The target was an organic solvent tolerance-like N-terminal domain-containing protein from Bacillota, or possibly one domain of it. Its binding site combined a loop and short helix near the N-terminus with neighbouring strands bearing both hydrophobic and charged side chains.

Target sequence: MGMKLPFPKFLANTPIQVYKTKLGEDGPEEEKIFDNKCIYKDKQKQIMTAEKQLVTLSGKAIVEGNIEIEEGYIIKDGVKKNVFSIERPLNPDGSVFSTELNLS

Starting nanobody (VHH): EVQLVESGGGLVQPGRSLTLSCAASGFSVRTTAMGWYRQAPGKQRELVAAIVGGSTYYADSVKGRFTISRDNAKNSIYLQMNSLRPEDTALYYCAAISFADEGLRTYWGQGTQVTVSS

Residues are numbered sequentially along each chain, not by an antibody scheme. All structures, and every gain, loss or lack of change in binding, were computed rather than measured.

In the starting model, the binder's framework lay against target Pro6 and Phe10, CDR1 and CDR2 covered the helix at Phe10 and Leu11, and CDR3 reached from there to the strands. Each mutant was compared with the reference, the best design up to that point.

If Ala33 in CDR1 was changed to Phe, predicted binding weakened. Alanine had rested against target Leu11, whereas the mutant could not be placed with confidence. The aromatic ring was probably too bulky for a position so close to the helix.

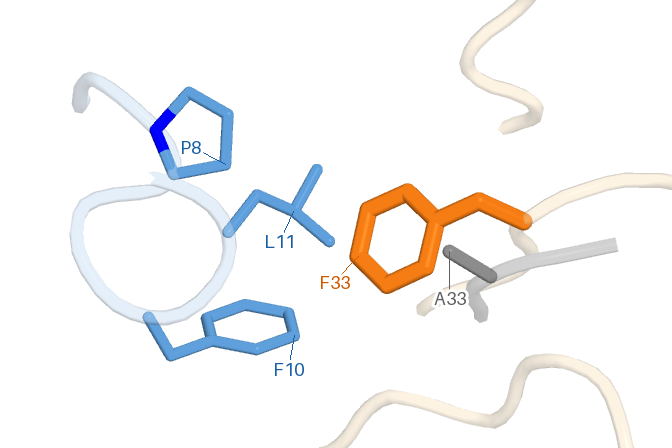
Ala33 to Phe, with the old side chain gray, the new one orange, and target Pro8, Phe10 and Leu11 blue. The close-ups each come from a single predicted structure, whose polar contacts are dashed; only those that persist from model to model count as bonds in the text.

When the binder carried Glu102 to Tyr in CDR3, its computed affinity held steady. Glutamate had only grazed target Lys60, Glu87 and Glu100, and tyrosine remained just as peripheral. Binder Leu104 gained packing against target Phe97, while binder Phe99 lost its backbone hydrogen bond to target Lys41. The substitution was not kept.

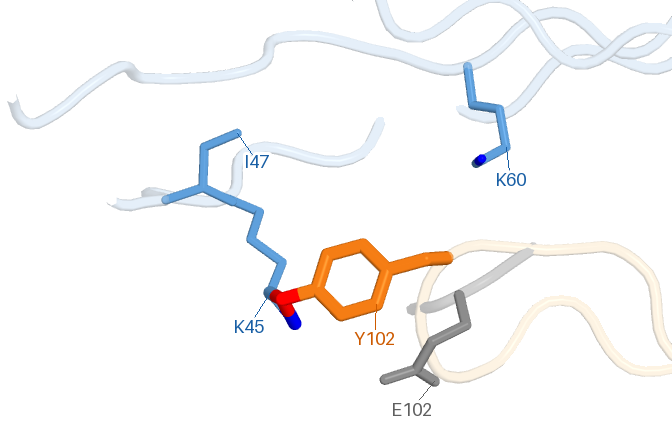
Glu102 to Tyr, with target Lys45, Ile47 and Lys60.

The Gly103 to Leu mutant performed far worse than the reference in the predictions. This CDR3 glycine had made only glancing contact with target Lys60 and Glu100, yet leucine left no reliable binding pose. The loop may have needed glycine's small size or backbone freedom.

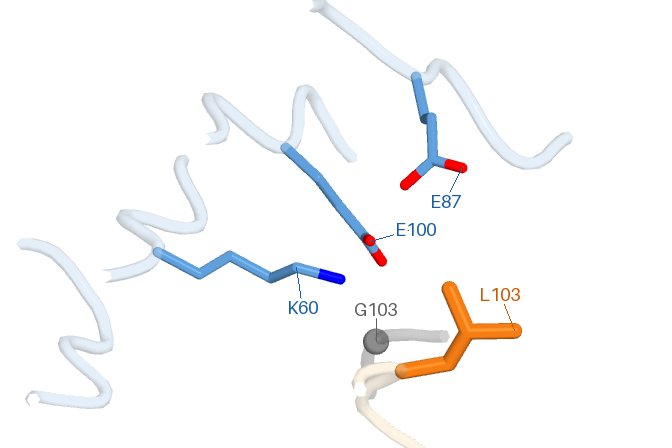
Gly103 to Leu, with target Lys60, Glu87 and Glu100.

Under Leu104 to Lys, modelled affinity moved downward. Leucine had packed this part of CDR3 against target Pro8 and Ile62 and formed a backbone hydrogen bond to Glu100. No dependable pose emerged with lysine, plausibly because a charge is costly to bury among nonpolar residues.

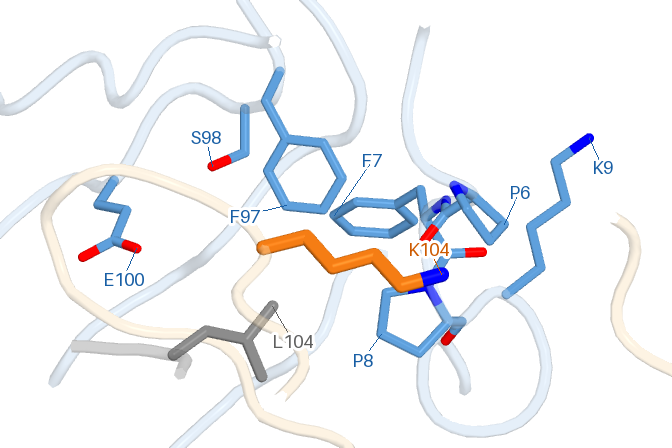
Leu104 to Lys, laid onto the earlier design's pose, with target residues including Pro8, Phe97 and Glu100.

Applied to the same reference, Gly103 to Gln was predicted to be detrimental to binding. Glycine's light touch on target Lys60 and Glu100 again gave way to an uncertain pose. A polar amide should suit those charged neighbours better than leucine, so hydrophobicity alone seemed not to be the problem.

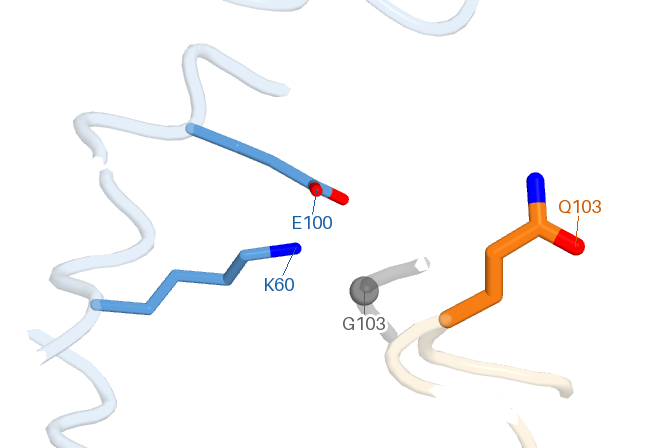
Gly103 to Gln, with target Lys60 and Glu100.

If Gly103 to Tyr was introduced, binding was expected to weaken. The model could not settle the binder with a ring in glycine's place beside target Lys60 and Glu100. Aliphatic, polar and aromatic replacements had all lost ground, suggesting that the absence of a side chain mattered.

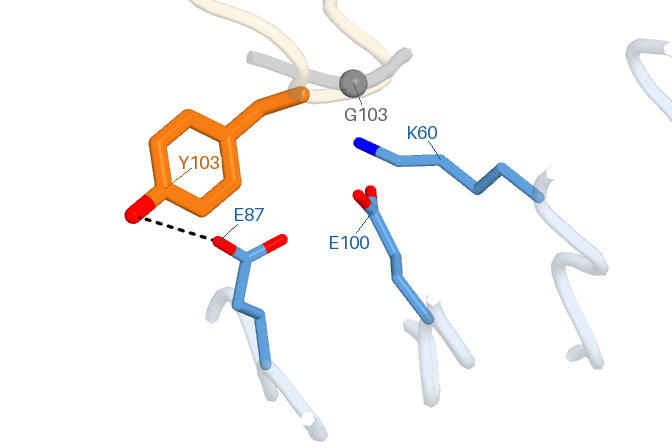
Gly103 to Tyr, with target Lys60, Glu87 and Glu100.

With the binder carrying Tyr57 to His in CDR2, predicted affinity rose, and this mutant became the reference. Both residues lay against target Phe10, so the contacts did not explain the gain. Histidine's smaller ring may simply have fitted the phenylalanine more comfortably.

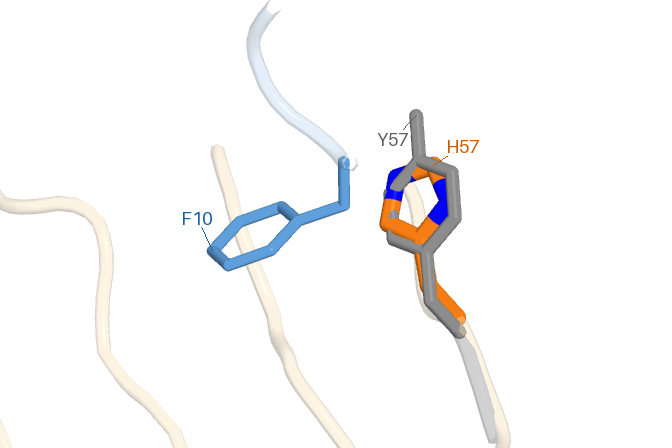
Tyr57 to His, with target Phe10.

The Ala33 to Pro mutant was computed to perform better than the reference, and proline was carried forward alongside His57. Like alanine, it packed against target Leu11. Proline offers a compact nonpolar surface and restricts the backbone, which may have steadied CDR1 against the helix.

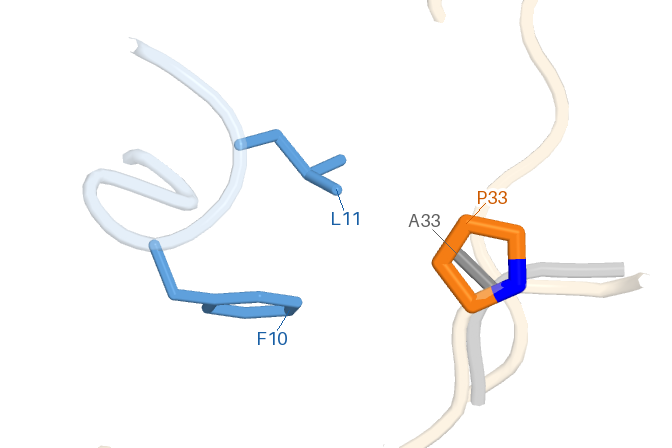
Ala33 to Pro, with target Phe10 and Leu11.

Under Leu104 to Trp, predicted affinity dropped sharply. Leucine's packing on target Pro8 and Ile62 and its backbone bond to Glu100 gave way to a complex too uncertain to interpret. Hydrophobic character was apparently not enough, and the indole was probably too large.

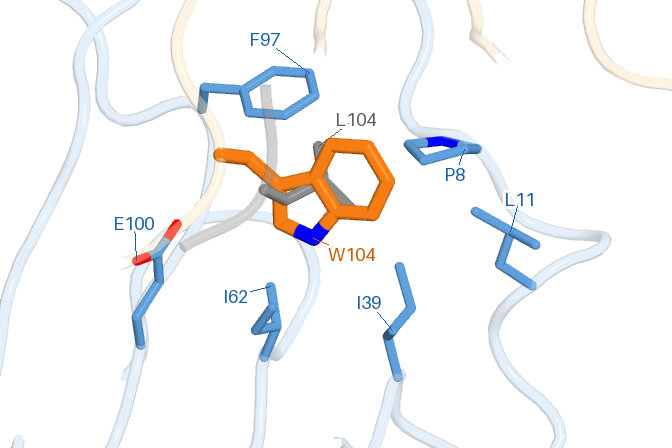
Leu104 to Trp, with target residues including Pro8, Ile62, Phe97 and Glu100.

Applied to CDR2, Val52 to Arg was predicted to be neutral. Valine had contacted target Phe10 and Leu11, while arginine kept only Leu11, perhaps through its aliphatic stem. Binder Pro33 picked up contact with Phe10, but framework Gln44 lost a hydrogen bond that the reference made to the backbone of target Lys4. Valine stayed.

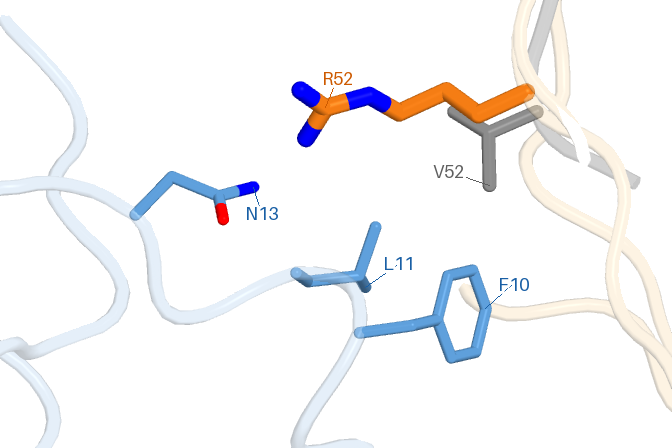
Val52 to Arg, with target Phe10, Leu11 and Asn13.

If Ala100 in CDR3 was changed to Lys, modelled binding stayed about the same. Alanine had merely brushed target Lys41, and lysine found no consistent partner, suggesting a position facing solvent. The backbone bond from binder Phe99 to Lys41 disappeared without evident cost. Alanine was retained.

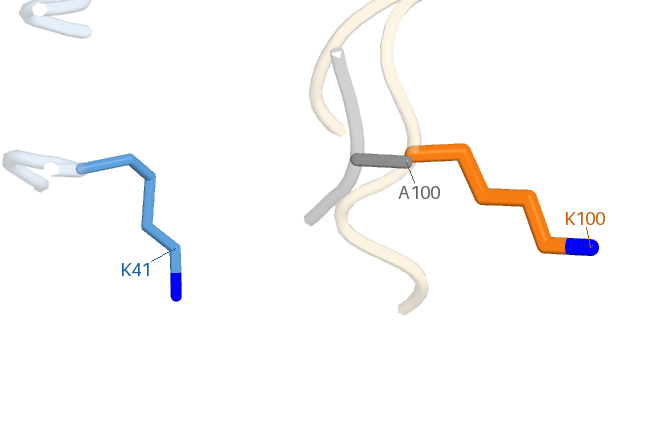
Ala100 to Lys, with target Lys41.

When the binder carried Phe99 to Ile, its computed affinity rose, making this the new reference. Isoleucine preserved the CDR3 packing against target Ile39 and Lys41, although phenylalanine's backbone bond to Lys41 was lost. No new contact accounted for the improvement, but a smaller, branched side chain may have sat better on the strand.

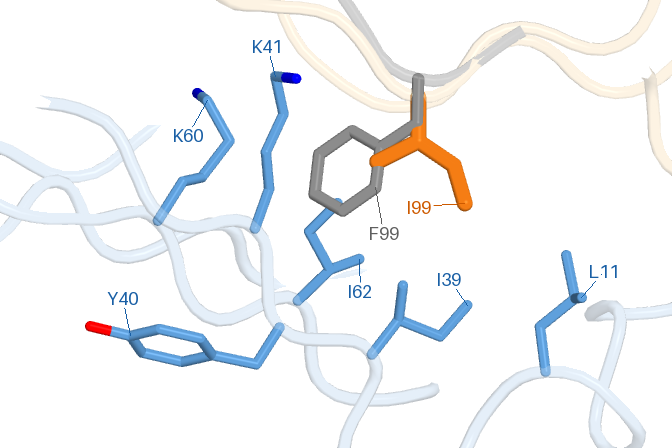
Phe99 to Ile, with target residues including Ile39, Lys41 and Ile62.

The Leu104 to Phe mutant fared far worse than the reference in the predictions. The ring kept leucine's packing partners, by now target Pro8, Ile62 and Phe97, but the backbone bond to Glu100 was lost. A backbone bond from binder Ile99 to target Lys41 and a salt bridge from binder Asp101 to target Lys43 appeared without compensating. The larger side chain may have pushed the loop out of position.

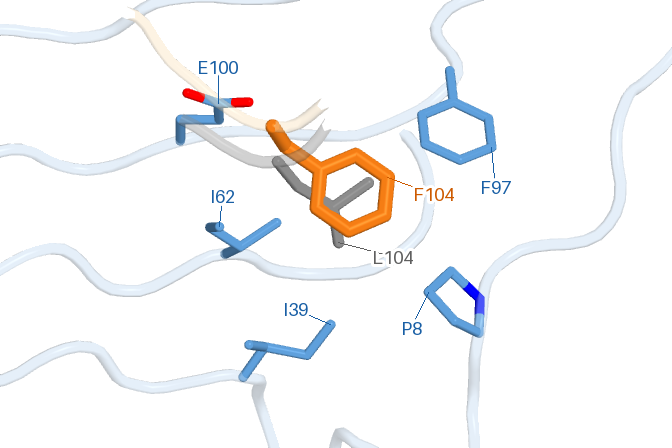
Leu104 to Phe, with target residues including Pro8, Ile62, Phe97 and Glu100.

Under Pro33 to Val, expected affinity fell steeply. Proline had packed against target Leu11, whereas valine only skimmed Pro8. Binder Ile97 also lost Leu11, binder Gln44 lost its bond to target Lys4, and binder Leu104 gained contact with target Phe7. Such scattered changes suggested that the whole binder had shifted. Since valine is close to proline in size, shape or backbone restraint was the likelier cause.

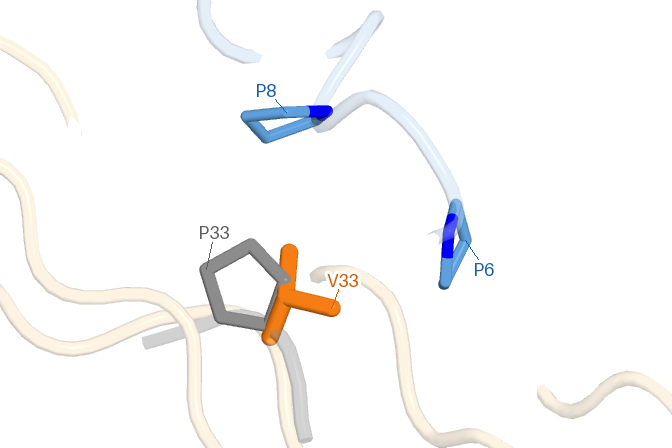
Pro33 to Val, with the old binder laid onto the new pose beside target Pro6 and Pro8.

Applied to this binder, Leu104 to Ile was predicted to harm binding. Isoleucine still met target Pro8 and Ile62, but lost both Phe97 and the backbone bond to Glu100. The two side chains are isomers, so branching nearer the backbone probably spoiled the fit.

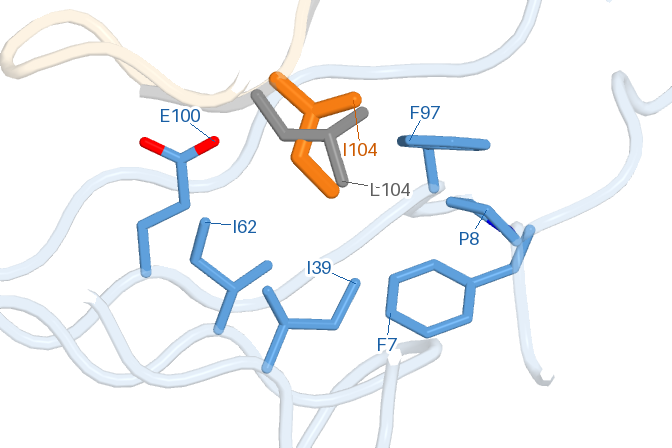
Leu104 to Ile, with target residues including Pro8, Ile62, Phe97 and Glu100.

If His57 to Trp was introduced, computed binding weakened greatly. Histidine had packed against target Phe10, which tryptophan scarcely reached. Binder Pro33 gained contact with Phe10, while the bond from binder Gln44 to target Lys4 was lost. Together with the tyrosine comparison, this pointed to a preference for a small ring.

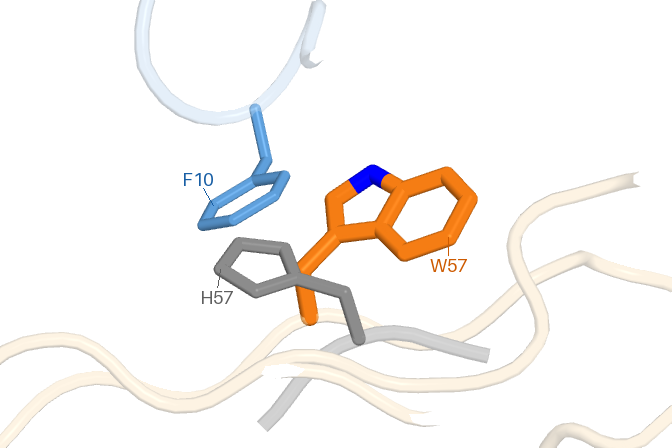
His57 to Trp, with target Phe10.

With the binder carrying Ala100 to Gln, predicted affinity held steady, and the reference was unchanged. Both residues made only marginal contact with target Lys41 and Lys60. As with lysine, a longer polar side chain seemed to find nothing useful to do here.

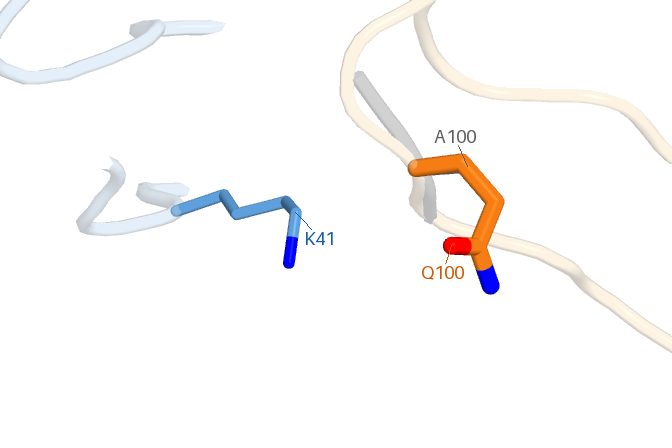
Ala100 to Gln, with target Lys41.

The Leu104 to Lys mutant, now made alongside Pro33, His57 and Ile99, was computed to perform far worse than the reference. Leucine had engaged target Pro8, Ile62, Phe97 and Glu100, while lysine again yielded no trustworthy pose. The gains elsewhere had apparently not made this nonpolar patch tolerant of a charge.

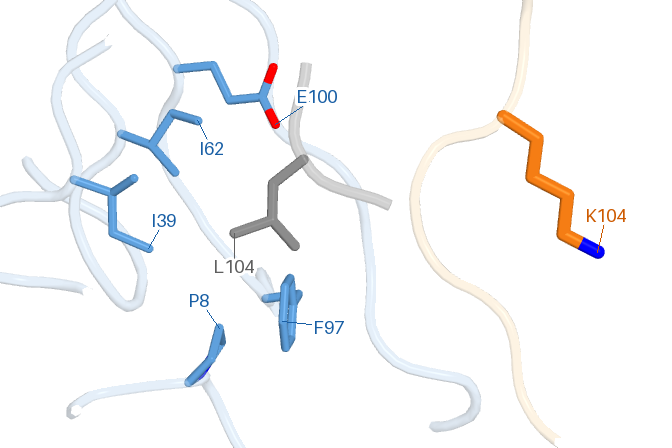
Leu104 to Lys, laid onto the earlier design's pose, with target residues including Pro8, Ile62 and Phe97.

Under Gly103 to Phe, modelled affinity moved downward. Glycine had hardly touched target Lys60, Ile62 and Glu100, whereas phenylalanine packed against Pro89 and Glu100. Binder Ile99 and Glu102 gained backbone bonds to target Lys41 and Lys60, respectively, but Ile99 came away from target Ile39. Accommodating a side chain may have reshaped CDR3 at a cost the new contacts could not repay.

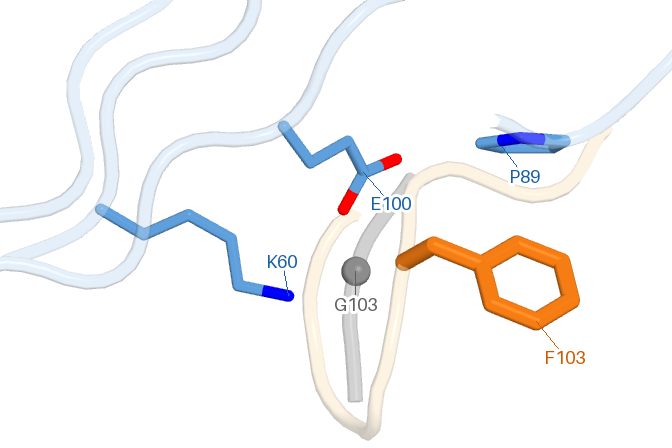
Gly103 to Phe, with target Lys60, Pro89 and Glu100.

The best design overall combined Ala33 to Pro, Tyr57 to His and Phe99 to Ile. It ranked far above the starting nanobody in predicted binding, and its interface was modelled with confidence.

Final sequence: EVQLVESGGGLVQPGRSLTLSCAASGFSVRTTPMGWYRQAPGKQRELVAAIVGGSTHYADSVKGRFTISRDNAKNSIYLQMNSLRPEDTALYYCAAISIADEGLRTYWGQGTQVTVSS

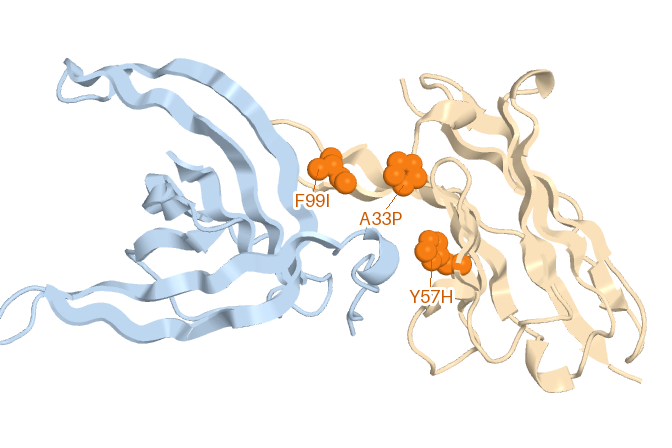
The final complex, with the target pale blue, the binder pale orange, and the substituted Pro33, His57 and Ile99 side chains as orange spheres.

The predictions favored a largely hydrophobic interface built from closely fitting side chains. Binder Leu47, Ala50, Val52, His57 and Ile97 surrounded target Phe10, while binder Pro33, Val52 and Ile97 covered target Leu11. Framework Tyr37 and Arg45 rested on target Pro6, and Gln44 bonded to the backbone of target Lys4, though no framework position was varied. The preferred residues were proline at 33, a compact ring at 57 and isoleucine at 99, facing target Ile39 and Lys41. Leucine at 104 outranked every replacement, uniting packing on target Pro8, Ile62 and Phe97 with a backbone bond to Glu100, and its neighbour at 103 was best left as glycine.

The models argued against phenylalanine or valine at binder position 33, tryptophan at 57, any of the side chains tried at 103, and charge, aromatic bulk or altered branching at 104. Positions 52, 100 and 102 tolerated the substitutions tested without benefit. Against this target, predicted binding rewarded a better shape at existing contacts more than larger side chains reaching for new ones.